# Side-chain preferences of a nanobody against ribosomal protein uL29

The surface covered by the binder comprised two helical stretches and the C-terminal tail of uL29, a protein of the bacterial large ribosomal subunit. One stretch presented glutamates beside small hydrophobic side chains, and the other mixed leucines with long polar and basic ones.

The target sequence was: MKAKEIRELSAEELEVKLVELKKDLFNLRLQHATNQLDNPTRIADVKRDIARVNTILRERQLAEKA

The starting nanobody (VHH) was: QVQLVETGGGLVQPGGSLRLSCTASGFYGNVLSMRWVRQAPGKGLEWLSGIWVLTGVTTYADSVKGRFTISRDNAKNTLYLQMNSLQPDDTAVYFCAAKELIVDSSTGRLRAVDYWGQGTQVTVSS

Predicted starting complex, target first:
């Protein structure tokens, strides 16, 4: 995902997205460990998306009352 | 059924300290945030501090920054408020509140639902 697309999500949508991405990463690691992963760069791409979503989510949470 | 139960209130002298606890149970979905809010006699609700559960980010009202510390024990599902340097104008009922993120079954959309505890009395008096 591009940073622009991530910034369009609400804080609630970002939390859901972060959980989904972590689940995707877990499944990709299982596929890789069992030689079932066709495209190994998908792990790096998901890791990058996790980092971007986490950064944007933290920025919003610091600006909002919990 | 969702429950938030506050404990740890009581009578304390000016300059003293108290630690409030809030035990949470019965949430169906993800808890998005938890917070402390107080109501002094004859006054409205005042937000004090909150924590975003997934990230651990904490925020504070200016009136309590530096004196109060929010924390959460994820394993015990317990929210804490450490209150130091208490003064008479801190006298209030202190509430724990939580925001749960759920999928609305009628629309399929995300919705936040608020839950409140019953409150615990804190009295600061000589």
């Amino acid at each position: 995902m591009k940073a622009k697309e991530i910034r369009e999500l609400s804080a609630e949508e970002l939390e859901v997205k972060l959980v989904e991405l972590k689940k995707d990463l877990f499944n990709l690691r299982l596929q890789h460990a069992t030689n079932q992963l066709d495209n190994p760069t998908r792990i790096a791409d998901v890791k990058r998306d996790i980092a971007r979503v986490n950064t944007i989510l933290r920025e919003r949470q610091l600006a909002e009352k919990a | 059924q969702v429950q938030l139960v506050e404990t740890g209130g009581g009578l304390v002298q000016p300059g003293g300290s108290l630690r409030l606890s809030c035990t949470a149970s019965g949430f169906y979905g993800n808890v998005l945030s938890m917070r402390w809010v107080r109501q002094a006699p004859g006054k409205g609700l005042e937000w004090l501090s909150g924590i975003w559960v997934l990230t651990g980010v904490t925020t504070y009202a200016d009136s309590v920054k530096g004196r109060f510390t929010i924390s959460r024990d994820n394993a015990k599902n317990t929210l804490y408020l450490q209150m130091n340097s208490l003064q008479p104008d801190d006298t209030a009922v202190y509430f724990c509140a939580a925001k749960e993120l759920i999928v609305d079954s009628s629309t399929g959309r995300l919705r936040a639902v608020d839950y409140w505890g019953q409150g615990t009395q804190v009295t600061v008096s000589s």

All structures and effects on binding described here came from a structure prediction model, and none was measured in a laboratory. Each trial compared one edit with the baseline, meaning the best design up to that point. Residues are numbered sequentially along each chain, without an antibody numbering scheme, and every edit was made in the binder.

## CDR2 and the neighbouring CDR1

Trial 1 introduced I51L in CDR2. The starting design could not be placed reliably on the target, so none of its residues had assignable contacts. Carrying I51L, the binder formed a predicted interaction that roughly matched that of the baseline. Its placement stayed uncertain after this exchange of isomers, and the edit was not kept.

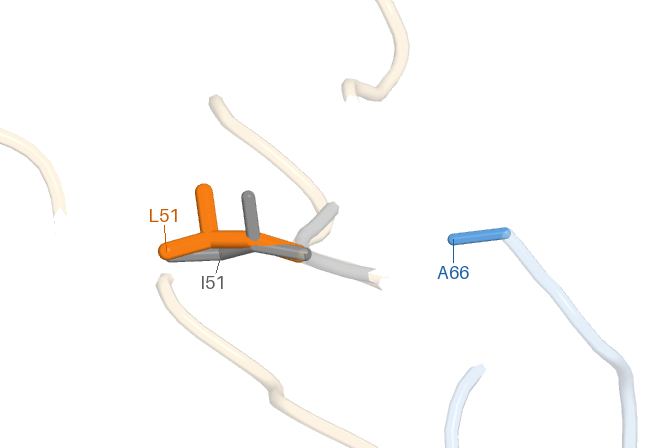
I51L is shown near target A66, with the old side chain in gray, the new one in orange and the target in blue. The close-ups each come from a single predicted structure, whose polar contacts are dashed; the discussion ignores those that don't recur across predictions.

Trial 2, G50S, added a small hydroxyl side chain at the adjacent position, whose partners were also unknown. Under this edit the modelled interface became weaker, and glycine was retained. No dependable arrangement emerged to explain the loss.

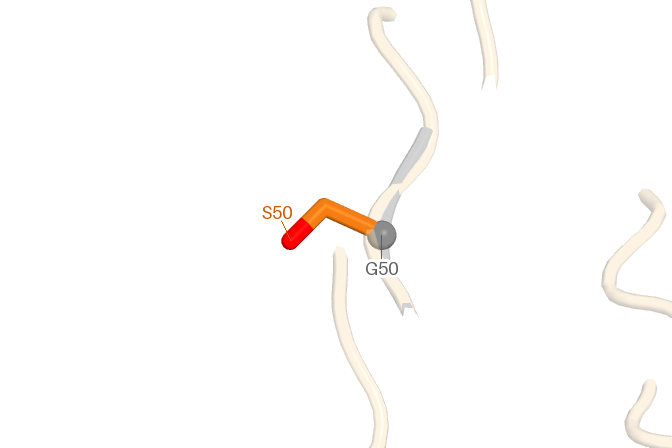
G50S is shown with the old binder laid onto the new pose and no target residue close enough to draw.

In trial 3, L54K replaced a CDR2 leucine of undetermined contacts with a positively charged residue. The prediction suggested little or no change in affinity. The complex remained ill defined, and leucine stayed.

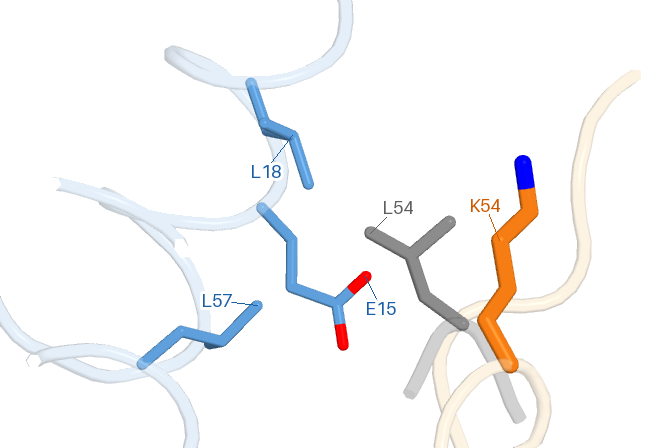
L54K is shown with target E15, L18 and L57.

Trial 4 returned to the unplaced glycine with G50Y. When evaluated, this binder was predicted to bind more weakly than the baseline, again without a reliable geometry, and was set aside. Since both serine and tyrosine lost ground, the position may have had little room for a side chain.

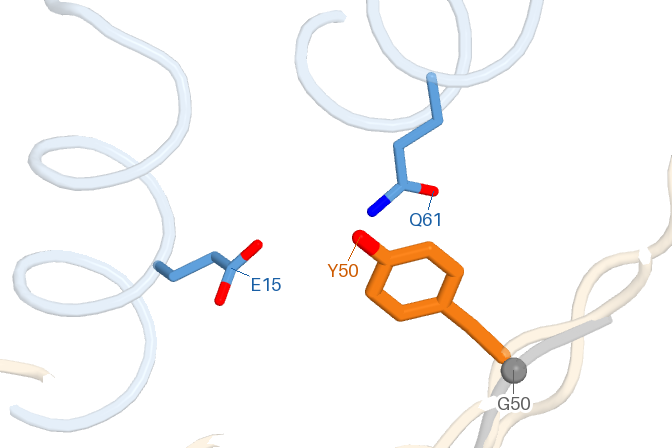
G50Y is shown with target E15 and Q61, the old binder laid onto the new pose.

Trial 5, R35W, exchanged a CDR1 arginine with no assignable partner for a bulky aromatic residue. Carrying it, the binder was expected to bind worse than the baseline, so arginine remained. Lost charge or added bulk could have been responsible, but there were no trustworthy contacts to distinguish them.

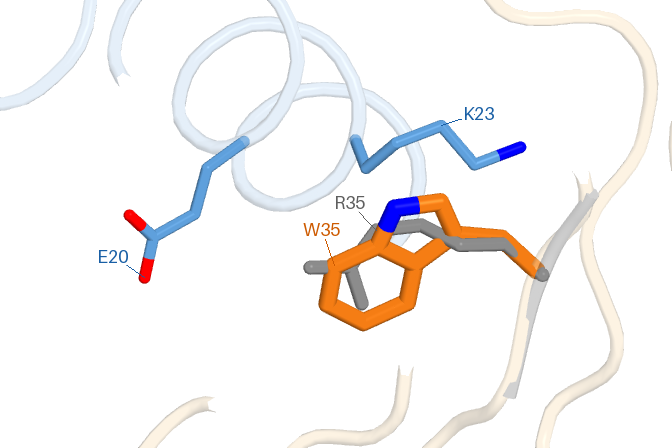
R35W is shown with target E20 and K23, the old binder laid onto the new pose.

In trial 6, W52H put a smaller, more polar ring in place of a CDR2 tryptophan whose contacts were unresolved. The computed interface was likely worse than that of the baseline, and the edit was dropped. The binding mode was still too uncertain to supply a reason.

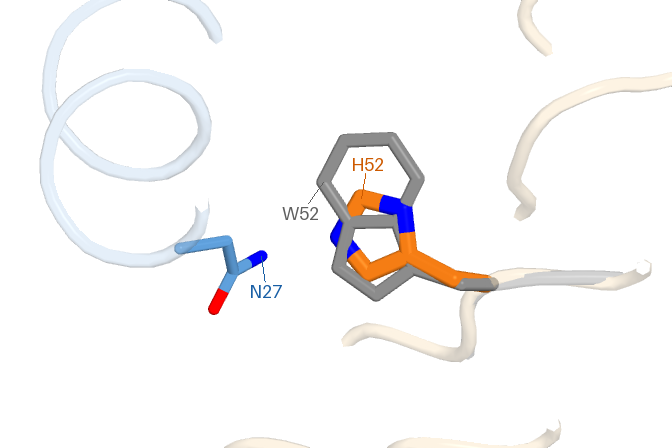
W52H is shown with target N27, the old binder laid onto the new pose.

Trial 7, L32S, replaced a CDR1 leucine, likewise without defined partners, with a small polar residue. Carrying L32S, the binder formed a predicted interaction far stronger than that of the baseline, and the edit was carried forward. The complex was now well defined, with binder S32 hydrogen bonded to target E15. A short hydroxyl side chain probably suited this carboxylate, which leucine could have crowded without offering a hydrogen bond.

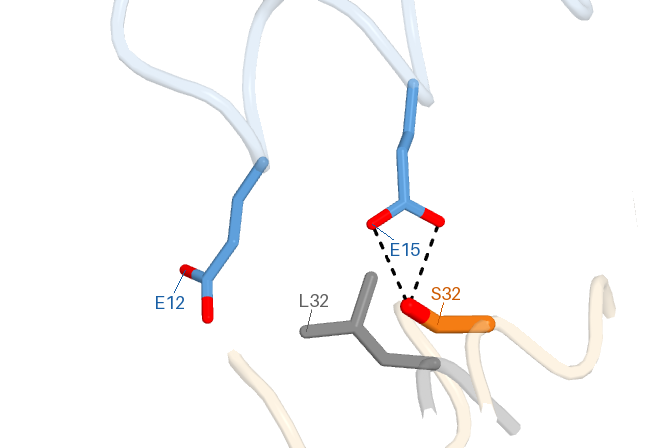
L32S is shown with target E12 and E15.

## The loops against the two helices

Trial 8 made the edit L110I in CDR3, where leucine rested against target E12, E13 and V16. Under L110I the modelled interface became stronger, and this design became the baseline. Isoleucine touched the same residues, so the contacts alone did not explain the gain. Its branching near the backbone may have steadied the loop or improved the fit.

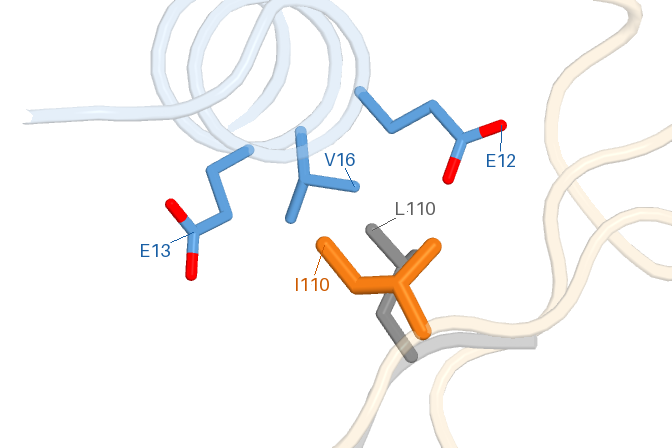
L110I is shown with target E12, E13 and V16.

Trial 9 introduced T55D in CDR2. The threonine lay against target L57, R58 and Q61, with a backbone hydrogen bond to R58 and another hydrogen bond to Q61. The prediction flagged a large loss of affinity, and the edit was rejected. Aspartate only grazed Q61, and binder V57 lost its packing against R58. Despite the nearby arginine, a negative charge seemed a poor substitute for threonine's methyl and hydroxyl groups at this closely packed site.

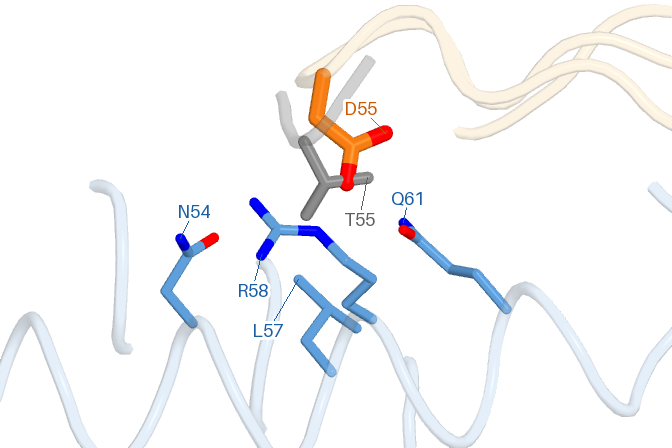
T55D is shown with target N54, L57, R58 and Q61.

In trial 10, L101H altered a CDR3 leucine that leaned on target E12 and E15. On evaluation, this binder was predicted to bind more weakly than the baseline and was not kept. Histidine still touched E12 and formed a hydrogen bond to E15. However, binder K99 lost its salt bridge with target E12, and binder R35 its hydrogen bond to the backbone of target A66. These losses plausibly outweighed the new bond.

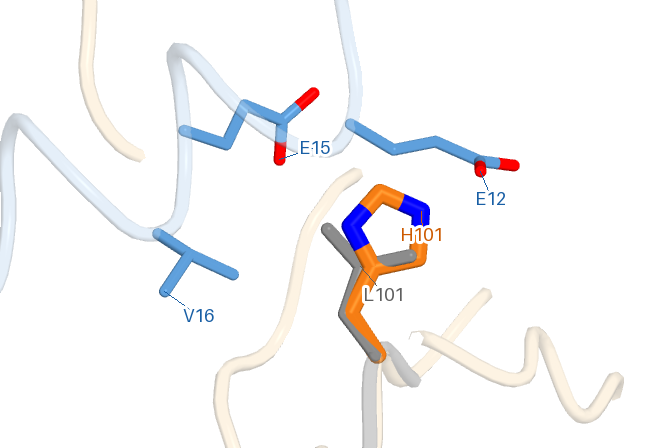
L101H is shown with target E12, E15 and V16.

## The C-terminal region and the acidic patch

Trial 11, M34I, changed a CDR1 methionine that only brushed target A66. Carrying it, the binder was expected to bind much like the baseline, which was retained. Isoleucine made no persistent contact with the target, suggesting that this position contributed little directly.

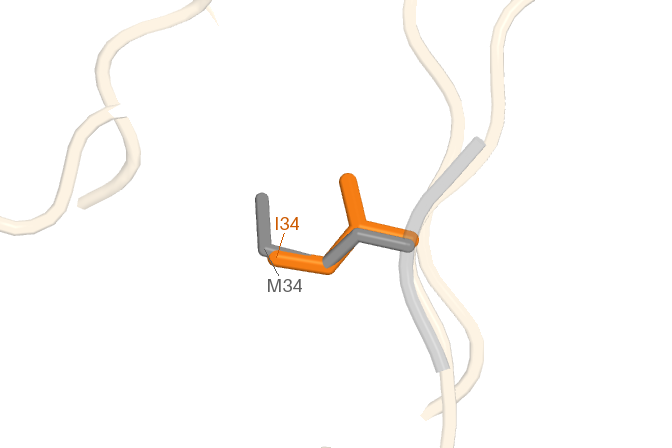
M34I is shown with no target residue close enough to draw.

Trial 12, V57L, lengthened a CDR2 side chain that sat against target R58, Q61 and L62. The computed interface was likely about equal to that of the baseline, and valine stayed. Leucine kept the same partners, although binder T55 no longer packed against Q61. The site apparently accepted a larger aliphatic residue without benefiting from it.

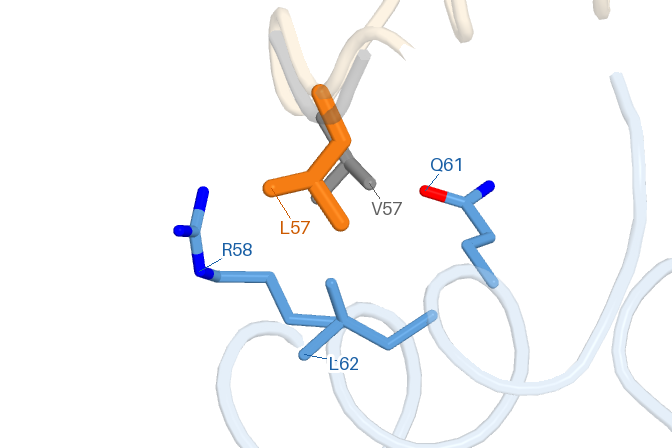
V57L is shown with target R58, Q61 and L62.

In trial 13, S33R placed a long, charged side chain where a CDR1 serine touched target A66. With this edit, the binder formed a predicted interaction comparable to that of the baseline, and serine was retained. Arginine also touched A66, and binder T59 gained a hydrogen bond to that residue's backbone. The cost of ordering a flexible arginine may have offset the added bond.

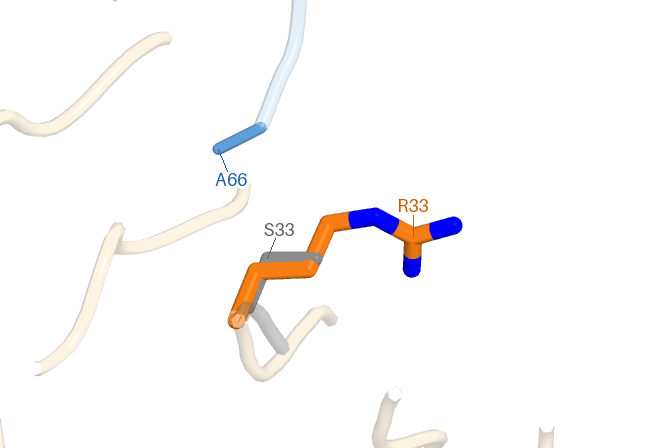
S33R is shown with target A66.

Trial 14, L101N, revisited the leucine packed against target E12 and E15. Under this edit the modelled interface became weaker, so leucine stayed. Asparagine formed a hydrogen bond to E15 but gave up the packing, and the bond from binder R35 to target A66 again disappeared. Together with histidine, this suggested that nonpolar contact with the glutamates' carbon chains was worth more here than a bond to a carboxylate.

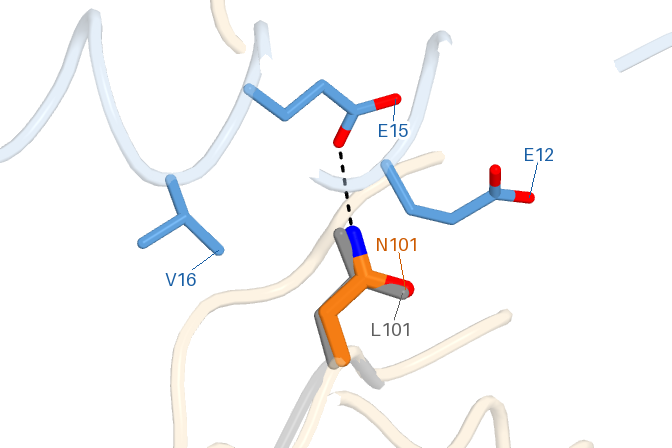
L101N is shown with target E12, E15 and V16.

Trial 15 applied W52H to the baseline now carrying L32S+L110I. Here the tryptophan lay against target Q61 and A66 and formed a hydrogen bond to the Q61 backbone. The prediction pointed to a large loss of affinity, and the edit was discarded. Histidine touched both residues and still bonded to Q61, but no longer to its backbone. That backbone bond, the broader indole surface or both were probably important.

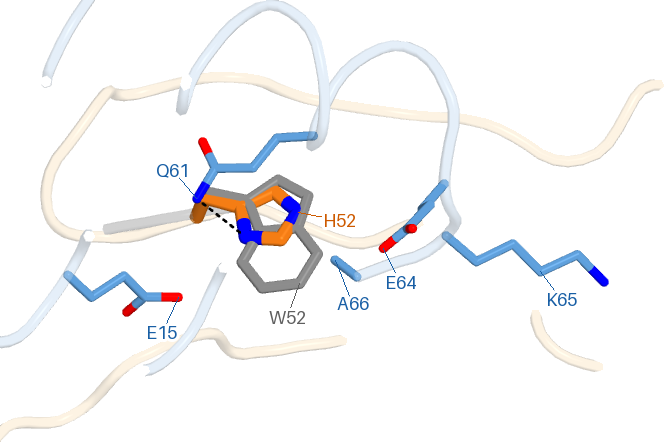
W52H is shown with target E15, Q61, E64, K65 and A66.

Trial 16, W52T, replaced the same ring beside target Q61 and A66 with a short, branched side chain. Once evaluated, this binder was predicted to bind far more weakly than the baseline and was rejected. It could no longer be positioned reliably on the target, consistent with the tryptophan serving as an anchor.

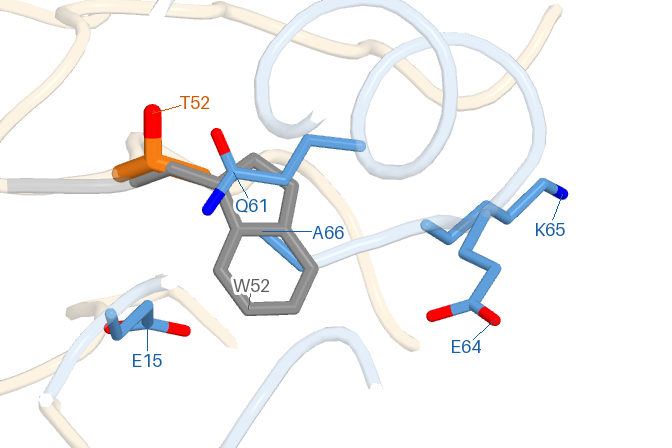
W52T is shown with target E15, Q61, E64, K65 and A66.

In trial 17, V57N put an amide in place of the valine contacting target R58, Q61 and L62. Carrying it, the binder was expected to bind worse than the baseline, and valine remained. Asparagine formed hydrogen bonds to R58 and Q61 but packed only against R58. Binder T55 also lost its backbone bond to R58 and its packing against R58 and Q61. As leucine had been tolerated, aliphatic character seemed to matter more than exact size.

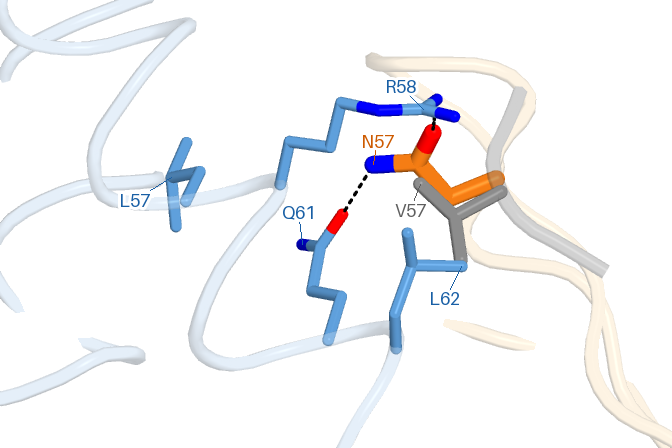
V57N is shown with target L57, R58, Q61 and L62.

## CDR1 along the glutamate-bearing helix

Trial 18, S32N, enlarged the serine that was hydrogen bonded to target E15. The computed interface was likely far worse than that of the baseline, and serine was kept. Asparagine preserved a hydrogen bond to E15 and added packing against it, so the contacts did not account for the loss. Because leucine had also fared much worse than serine, limited space was a plausible explanation.

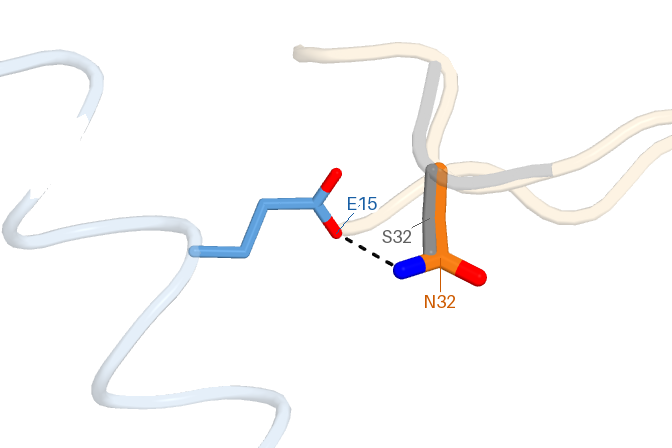
S32N is shown with target E15.

Trial 19, N30I, substituted a hydrophobic residue for a CDR1 asparagine that scarcely reached target V19. Carrying N30I, the binder formed a predicted interaction stronger than that of the baseline, and the edit was adopted. Isoleucine settled against target V16 and V19, although binder T55 lost its packing against target Q61. The two valines lay about one helical turn apart, and covering their shared nonpolar surface probably produced the gain.

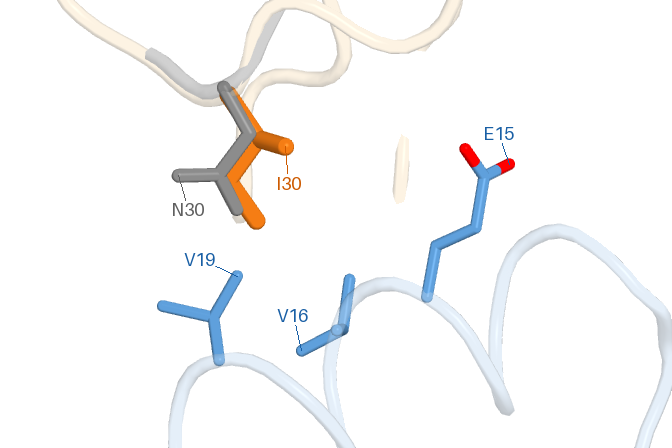
N30I is shown with target E15, V16 and V19.

## The interface as a whole

The best design overall carried N30I+L32S+L110I. It had a confidently modelled interface and was predicted to bind far better than the starting nanobody.

Its sequence was: QVQLVETGGGLVQPGGSLRLSCTASGFYGIVSSMRWVRQAPGKGLEWLSGIWVLTGVTTYADSVKGRFTISRDNAKNTLYLQMNSLQPDDTAVYFCAAKELIVDSSTGRIRAVDYWGQGTQVTVSS

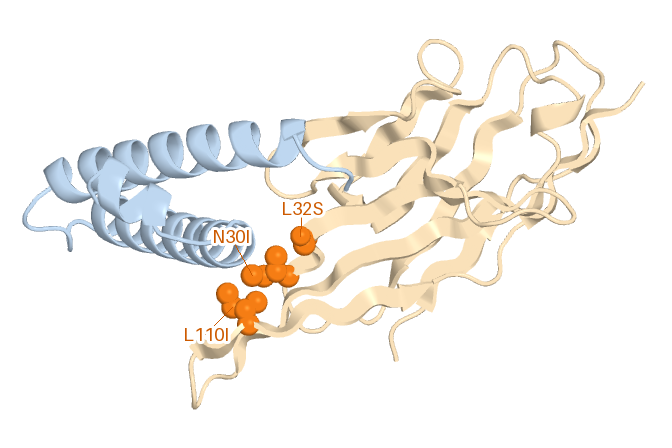
The whole final complex is shown with the target in pale blue, the binder in pale orange and the side chains that differ from the start as orange spheres.

Along the target's glutamate-bearing helix, the predictions favored aliphatic packing with a few well-placed polar groups. Binder position 32 was best served by a small serine bonded to target E15, position 30 by isoleucine over target V16 and V19, and position 101 by leucine against target E12 and E15. Isoleucine was preferred to leucine at binder position 110. The salt bridge from binder K99 to target E12 and the packing of binder L54 and V103 completed this side, although none of these residues was varied in a well-defined complex.

At the other helix and the tail, the predictions favored tryptophan at binder position 52 against target Q61 and A66, threonine at 55 bonded to target R58 and Q61, and valine or leucine at 57 reaching target L62. Binder R35 and the framework residue W47 held the backbone of target A66 through hydrogen bonds, while the edits tried at binder positions 33 and 34 made little difference.

The predictions argued against larger residues at binder position 32, smaller ones at 52, aspartate at 55 and polar replacements at 57 or 101. With less structural support, they also disfavored serine or tyrosine at 50 and tryptophan at 35. Although this target surface was rich in charge, they favored preserving close nonpolar packing over trading it for additional hydrogen bonds.